# Shaping an antibody interface against IF-3

The target is translation initiation factor IF-3 from Deltaproteobacteria, a protein that helps bacterial ribosomes begin translation. The site combines a helical stretch with a neighbouring strand and loops. All structures and binding outcomes here are computed, not measured.

Target sequence: MRRRPQKPRPTGASQYRINHQIRIPQIRVIGPEGDQLGIMSPDEARDIAVEAGLDLVEVAPTAKPPVCRIMDYGKFRYEQSKKVSSARSARVEIKTLRMRPKTDTHDMETITRKARSFLEKGDKVRFVMRLRGREQAHISLWITKLNAMVETLNDIATVIQTPRIEGRMITATIEPNNSSSQSSSSSSSSAPSTTTSSSSS

The binder is an antibody Fv, numbered sequentially along each chain.

Starting design: VH: EVQLLESGGGLVQPGGSLRLSCAASGFTDNSYIETWVRQAPGKGLEWVSSIIVGLGNTYYADSVKGRFTISRDNSKNTLYLQMNSLRAEDTAVYYCAKIPLIFFTKGEFDLWGRGTLVTVSS VL: DIQMTQSPSSLSASVGDRVTITCRASQSIGTLLNWYQQKPGKAPKLLIYATSKLQSGVPSRFSGSGSGTDFTLTISSLQPEDFATYYCQQLLTNPLTFGQGTKLEIK

The two are predicted to dock like this:
Amino acid sequence: MRRRPQKPRPTGASQYRINHQIRIPQIRVIGPEGDQLGIMSPDEARDIAVEAGLDLVEVAPTAKPPVCRIMDYGKFRYEQSKKVSSARSARVEIKTLRMRPKTDTHDMETITRKARSFLEKGDKVRFVMRLRGREQAHISLWITKLNAMVETLNDIATVIQTPRIEGRMITATIEPNNSSSQSSSSSSSSAPSTTTSSSSS
Amino acid sequence: EVQLLESGGGLVQPGGSLRLSCAASGFTDNSYIETWVRQAPGKGLEWVSSIIVGLGNTYYADSVKGRFTISRDNSKNTLYLQMNSLRAEDTAVYYCAKIPLIFFTKGEFDLWGRGTLVTVSS
Amino acid sequence: DIQMTQSPSSLSASVGDRVTITCRASQSIGTLLNWYQQKPGKAPKLLIYATSKLQSGVPSRFSGSGSGTDFTLTISSLQPEDFATYYCQQLLTNPLTFGQGTKLEIK
């Protein structure tokens, strides 16, 4: 039997409790590969989720204890929304790219190339940088690092969420500037045709 | 527009207490570090304390650790500094400031309050 | 803690002069350095953030450079309104320390 909801849910909003919304003293935790991690506090479980660059999601609130799963909630919510609305709208996916504060320049360039590829296909991109305890003291450095990468994509993307703190993570979201049809001729550099594009809107 | 306004300064005897407030009008979500900075008469700027918005981590200068407490009321968008066991060397103008996430909002980088004077004197 | 050392502590200059103020960090801070201007009785004003990025409304005669441990603020042609005290601040980690200041006086 599905539980009686603890409270009414707004239609179209988040349907699940996640991360700091989970306040029950003990929960059963399932890892990202489906492995059972045992019963623990939400604080311990959130730390595990942050270490993996993922979210803690309460998937079975009526279980005793409630069951939570470590997963990418943004991707999950998008996929659930896609099931509902796939017949009536263009396919817009949100691709999540994960990194750490210690991600080196080469791996950051790889992440950037993946982001560029997704944006060229018309997908939105969500960046997630997870923080460990000591890394939180250097928050300015990590926001600066993420923002620098995002700025290299300004030629083809618009920021819809600037870098911000969400739990123990820094997140940012960008979307393609235009449809893929624009990529055919005036890509990237082409200084001479900028005037027509600047018909400013 | 965002403005920061400090209050709660005044004259106090050594060993006394004061509570400083910094109200922000026109909230912005671009600021991740809120700080107190002080300046003794004729001296330079001294960082006093910070709180990281979103994480809740707090940090203190050694000169005030154990005597001062930084806190924030998110519902009122107000930063506080509780100052206990005040000493003559705590005499200063106290500024609140938001340290911007450097790269996103140029006009919001003028995020210093006007300052409030604290005088600790017998 | 990261110590920030400014040089000189004070200097005198004339309108039209080129002025250079330096700031040295006790350990690498990358580019996480701000420059502030403060006039008597006023709050500090941000001039430059991230070492070299000019804050909106700040005249282009101000510029910043450096990385790692050594940083420079340059005023290419002093104006009468530039006589003030200047501070650097590191933003790498708490405590977010300031330099001791450089007082720029009219000669």
């Amino acid at each position: 039997m599905r539980r009686r909801p603890q409270k009414p849910r707004p239609t179209g909003a988040s349907q699940y409790r996640i991360n700091h919304q989970i306040r029950i003293p003990q929960i059963r935790v399932i890892g990202p590969e489906g492995d059972q991690l045992g019963i623990m506090s939400p604080d311990e479980a959130r730390d595990i989720a942050v270490e993996a660059g993922l979210d803690l999601v309460e998937v079975a609130p009526t279980a005793k204890p409630p069951v939570c799963r470590i997963m990418d909630y943004g991707k999950f919510r998008y996929e659930q929304s896609k099931k509902v609305s796939s017949a009536r709208s263009a396919r817009v996916e949100i691709k999540t790219l994960r990194m750490r504060p210690k991600t080196d320049t080469h791996d950051m360039e790889t992440i950037t190339r993946k982001a560029r590829s997704f944006l060229e296909k018309g997908d939105k991109v969500r960046f997630v940088m997870r923080l460990r305890g000591r890394e939180q003291a250097h928050i300015s450095l990590w926001i600066t690092k993420l923002n620098a990468m995002v700025e290299t994509l300004n030629d083809i993307a618009t920021v819809i969420q600037t870098p911000r703190i969400e739990g123990r993570m820094i997140t940012a979201t960008i979307e393609p500037n235009n449809s893929s049809s624009q990529s055919s001729s005036s890509s990237s550099s082409s200084a001479p045709s900028t005037t027509t594009s600047s018909s400013s809107s | 527009e965002v403005q920061l306004l400090e209050s709660g300064g005044g004259l106090v005897q050594p060993g006394g207490s004061l509570r400083l407030s910094c109200a922000a009008s026109g909230f912005t979500d671009n600021s991740y570090i809120e700080t107190w900075v002080r300046q003794a008469p004729g001296k330079g700027l001294e960082w006093v304390s910070s709180i990281i918005v979103g994480l809740g981590n707090t940090y203190y200068a050694d000169s005030v650790k154990g005597r001062f407490t930084i806190s924030r009321d998110n519902s009122k968008n107000t930063l506080y500094l509780q100052m206990n066991s005040l000493r003559a060397e705590d005499t200063a103008v106290y500024y609140c400031a938001k340290i911007p996430l450097i790269f996103f909002t140029k006009g919001e980088f003028d995020l210093w309050g006007r300052g409030t004077l604290v005088t600790v004197s017998s | 803690d990261i110590q920030m050392t400014q040089s000189p502590s004070s200097l005198s200059a004339s309108v039209g002069d080129r002025v250079t103020i330096t700031c040295r960090a006790s350990q690498s801070i990358g580019t996480l350095l701000n420059w502030y201007q403060q006039k008597p009785g006023k709050a500090p004003k941000l001039l430059i953030y991230a070492t070299s990025k000019l804050q909106s409304g700040v005249p282009s005669r101000f510029s910043g450079s450096g990385s790692g441990t050594d940083f420079t603020l340059t005023i290419s042609s002093l104006q009468p309104e530039d006589f003030a005290t200047y501070y650097c601040q590191q933003l790498l980690t708490n405590p977010l320390t300031f330099g001791q200041g450089t007082k720029l006086e009219i000669k």

Each variant is built on, and compared with, the baseline: the best design so far.

## Variant 1

For heavy-chain I52F with light-chain T93P, the prediction is much weaker binding. In the baseline, heavy-chain I52 rests against target I139 and light-chain T93 against target H138. The variant has no reliable pose, so its contacts cannot be read. Phenylalanine may crowd the interface, or proline may distort its loop. Neither is kept.

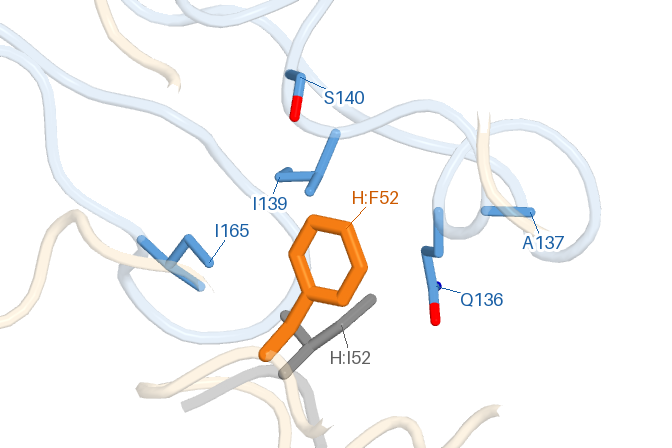
Heavy-chain I52F near target Q136, I139 and I165, with the old side chain gray, the new one orange and target residues blue. Throughout, dashed lines are the polar contacts of just the one model drawn; the discussion ignores those that don't recur across predictions.

## Variant 2

Heavy-chain N57S and light-chain L92F together boost predicted binding. Serine retains asparagine's hydrogen bond to target Q136. Phenylalanine keeps leucine's contact with target L141 and adds packing and a backbone hydrogen bond to target H138, plausibly a good partner for an aromatic ring. Heavy-chain Y59 and light-chain N94 also gain hydrogen bonds to the backbone of target A137. The pair becomes the baseline.

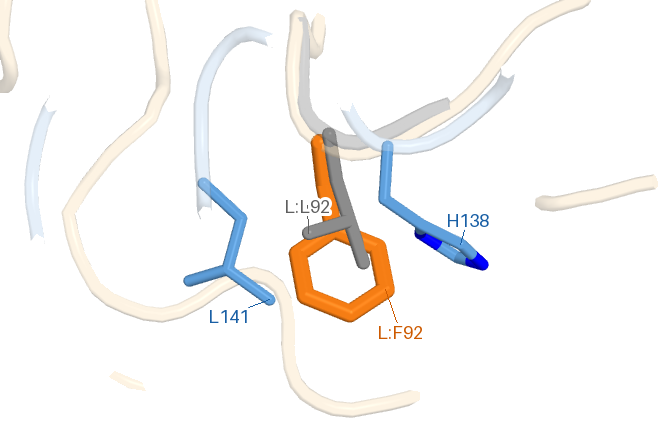
Light-chain L92F beside target H138 and L141.

## Variant 3

The expected consequence of heavy-chain S57N with light-chain L32P is greatly weakened binding. Heavy-chain S57 bonds to target Q136, and light-chain L32 lies against target S140 and L141, but no dependable pose emerges after replacement. Since asparagine served at position 57 in the starting design, proline is the likelier cause, perhaps by shortening the side chain and constraining the loop. The baseline stands.

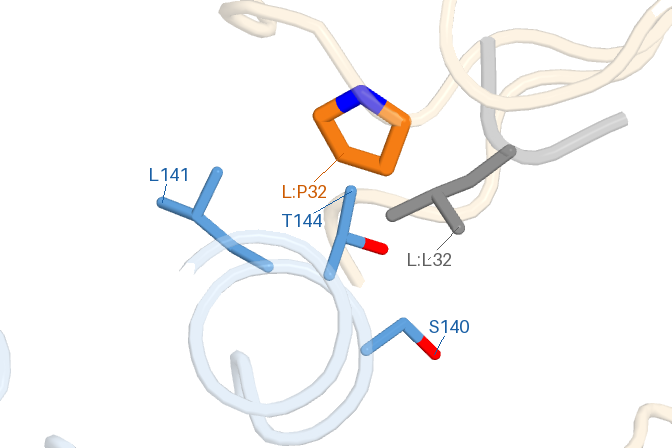
Light-chain L32P near target S140, L141 and T144.

## Variant 4

Light-chain F92I with T93G is a probable wash in the model. Isoleucine still meets target L141 but loses phenylalanine's contacts with target H138. Glycine gives up threonine's hydrogen bond and packing there, only grazing the helix. The pose shifts, which may offset these losses, but the contacts do not explain the tie. Neither replacement is adopted.

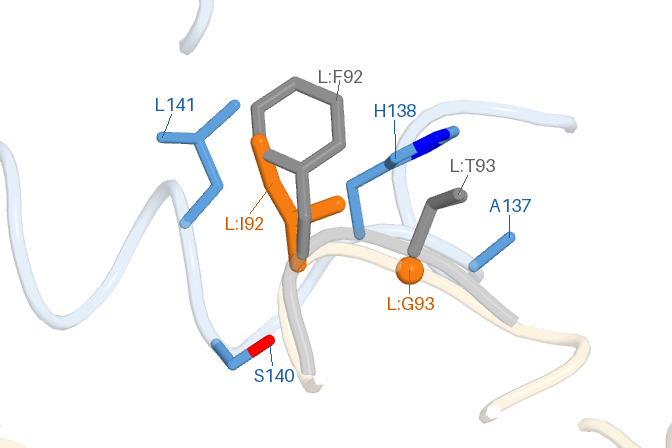
Light-chain F92I and T93G beside target A137, H138, S140 and L141.

## Variant 5

Computationally, the binder carrying heavy-chain Y32L and L55F binds comparably to the baseline. Leucine 32 reaches target I139 and I165, where tyrosine has no stable contact. Phenylalanine 55 keeps target L131, Q136 and I165 and adds I139, G167 and R168 as the pose moves. Broader contact brings no predicted advantage, so the baseline is unchanged.

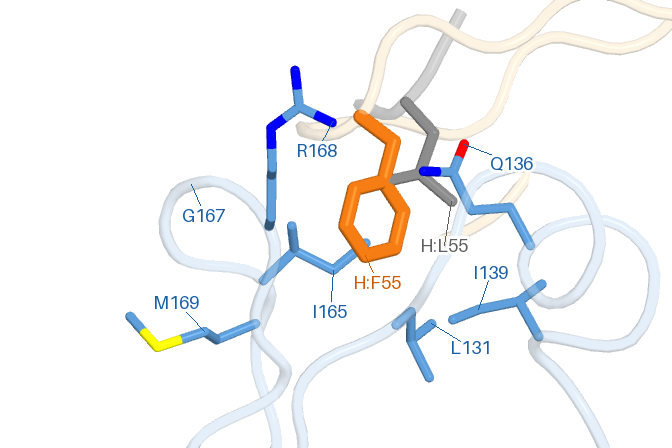
Heavy-chain L55F among target L131, Q136, I139, I165, G167 and R168.

## Variant 6

Once heavy-chain S31N and I102L are made, the predicted interaction is strengthened. Asparagine preserves serine's hydrogen bond to the backbone of target I165, while its packing moves from I165 to R164. Leucine keeps target I143 but trades S140 and T144 for P163. Branching farther from the backbone may help it bridge these nonpolar residues of helix and loop. Light-chain L91 loses its backbone hydrogen bond to target S140. Both replacements are carried forward.

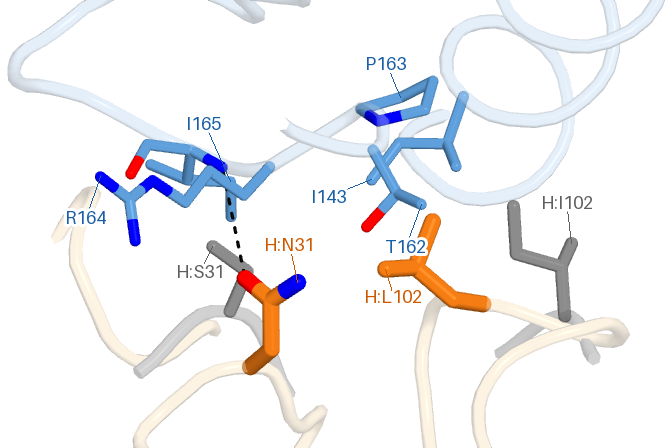
Heavy-chain I102L and S31N beside target I143, P163, R164 and I165.

## Variant 7

For heavy-chain Y59L with L101F, the model calls binding sharply down. Tyrosine 59 packs against target A137 and bonds to its backbone, while leucine 101 nestles among target I139, I143 and I165. The variant cannot be placed with confidence. Leucine lacks tyrosine's hydroxyl, and phenylalanine may overfill the hydrophobic patch, so either could be responsible. Both are dropped.

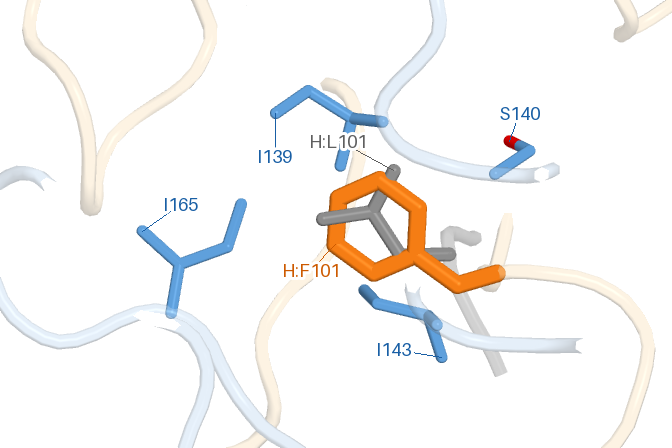
Heavy-chain L101F near target I139, S140, I143 and I165.

## Variant 8

What heavy-chain D29G and F104T do together is raise predicted binding. Position 29 makes no lasting target contact before or after. At 104, phenylalanine touches target N147, T162 and P163, whereas threonine touches only T162. Heavy-chain N31 gains a hydrogen bond to the backbone of target P163. The smaller side chain may let the binder settle closer, although glycine's flexibility could also contribute. Both join the baseline.

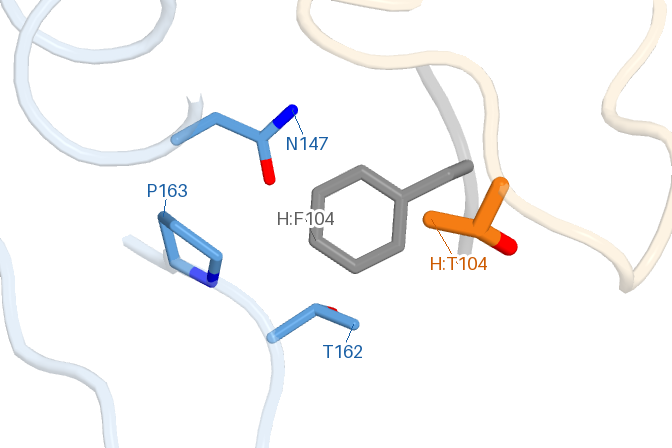
Heavy-chain F104T beside target N147, T162 and P163.

## Variant 9

The computed consequence of light-chain G30E with T31N is preserved binding. Neither original residue holds a consistent target contact. Glutamate only brushes target L141, asparagine stays uninvolved, and light-chain L32 loses contact with target S140. These positions appear peripheral, and the baseline remains.

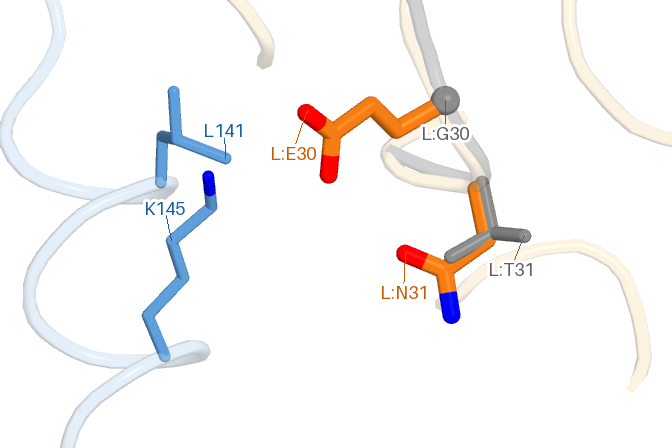
Light-chain G30E and T31N near target L141 and K145.

## Variant 10

Heavy-chain G54A with F109S is predicted to be a large impairment. Glycine 54 skims target I165 and G167, while alanine packs against I165. Heavy-chain I33 loses target I139, suggesting that the added methyl group props the surfaces apart. Position 109 has no regular target contact in either form, but phenylalanine may support the antibody's own structure. Neither is retained.

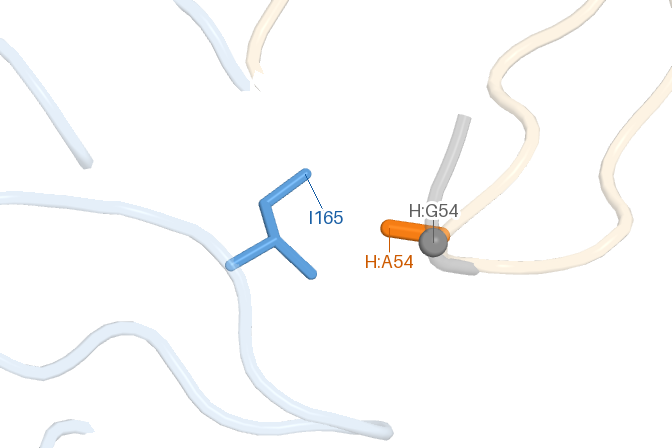
Heavy-chain G54A beside target I165.

## Variant 11

Computationally, the binder with heavy-chain T105L and light-chain T93Y binds less well than the baseline. Position 105 stays out of steady contact. Tyrosine adds target A137 to threonine's contact with H138, but the pose shifts and heavy-chain T104 loses target T162. The larger ring may be accommodated at the expense of fit elsewhere. The pair is set aside.

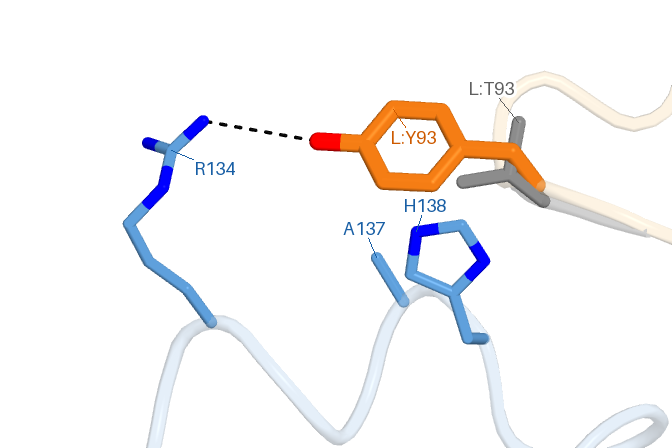
Light-chain T93Y near target R134, A137 and H138.

## Variant 12

With heavy-chain Y59K and light-chain L91I, the modelled interaction is severely undermined. Lysine keeps neither tyrosine's packing nor its hydrogen bond at target A137. Isoleucine forms a backbone hydrogen bond to target S140, which leucine scarcely reaches. Meanwhile, heavy-chain I33, L55 and S57 lose contacts with target I139, L131 and Q136, respectively. As both variants lacking Y59 fare poorly, its ring and hydroxyl probably anchor this region. The baseline holds.

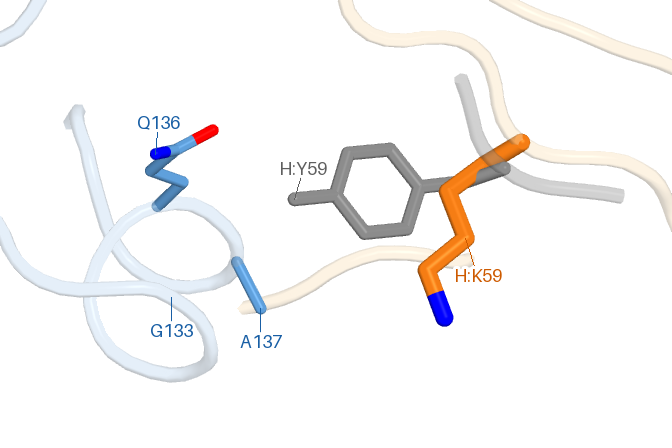
Heavy-chain Y59K near target G133, Q136 and A137.

## Variant 13

The prediction for heavy-chain N31Y with L102V is that binding goes down. Tyrosine forfeits asparagine's packing against target R164 and its hydrogen bonds to the backbone of P163 and I165. The shorter valine keeps target N147 and P163 but exchanges I143 for T162. Heavy-chain Y32 picks up target I143, P163 and I165, apparently too little to compensate, as heavy-chain L55 and L101 lose target I139 and heavy-chain T104 loses target T162. Neither replacement is kept.

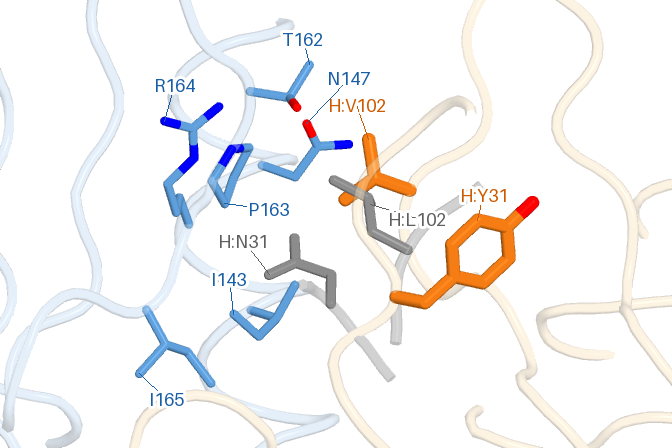
Heavy-chain L102V and N31Y near target I143, N147, T162, P163, R164 and I165.

## Variant 14

Heavy-chain G54A and T104F greatly reduce predicted binding. Alanine again presses on target I165, which glycine hardly meets. Phenylalanine exchanges threonine's contact with target T162 for I143 and N147. Heavy-chain N31 loses its bond to target P163, and heavy-chain L55 loses target I139. Earlier baselines tolerate F104, whereas both G54A variants fall steeply, which points toward alanine without isolating it. Both are discarded.

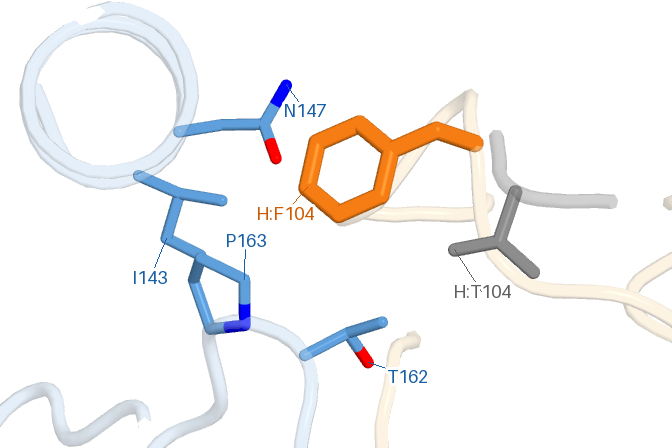
Heavy-chain T104F beside target I143, N147, T162 and P163.

## What the target favors

The best design is variant 8, carrying heavy-chain D29G, S31N, N57S, I102L and F104T with light-chain L92F. Its predicted binding is far better than the starting design's, with moderate confidence in the interface.

Final design: VH: EVQLLESGGGLVQPGGSLRLSCAASGFTGNNYIETWVRQAPGKGLEWVSSIIVGLGSTYYADSVKGRFTISRDNSKNTLYLQMNSLRAEDTAVYYCAKIPLLFTTKGEFDLWGRGTLVTVSS VL: DIQMTQSPSSLSASVGDRVTITCRASQSIGTLLNWYQQKPGKAPKLLIYATSKLQSGVPSRFSGSGSGTDFTLTISSLQPEDFATYYCQQLFTNPLTFGQGTKLEIK

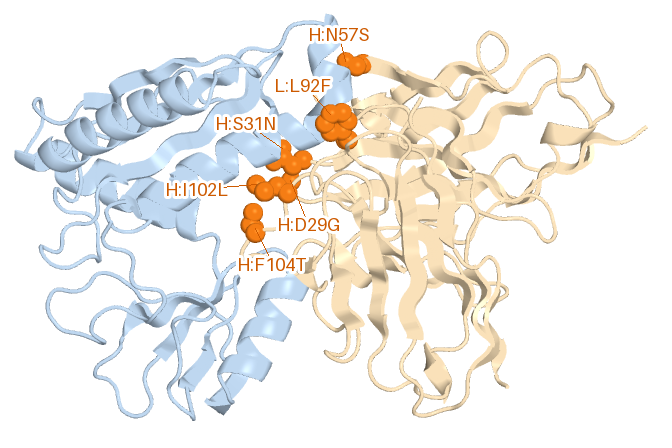
The final complex, with the target pale blue, the binder pale orange and side chains that differ from the start as orange spheres.

Because replacements come in pairs, individual preferences remain inferences. The predictions favor an aliphatic core, with heavy-chain I33, I52, L55, L101 and L102 covering target I139, I143 and I165, although a variant with phenylalanine at 55 does about as well.

Around that core, they favor hydrogen-bonding side chains: heavy-chain N31 for the backbone of target P163 and I165, heavy-chain S57 for target Q136, and heavy-chain Y59 and light-chain N94 for the backbone of target A137. Light-chain L32 and F92 supply nonpolar cover for target L141, with the ring also reaching H138. Small residues appear to suit heavy-chain 54 and 104.

The predictions argue against replacing heavy-chain G54 or Y59, putting proline at light-chain 32 or 93, and introducing aromatic bulk at heavy-chain 31, 52 or 101 or light-chain 93.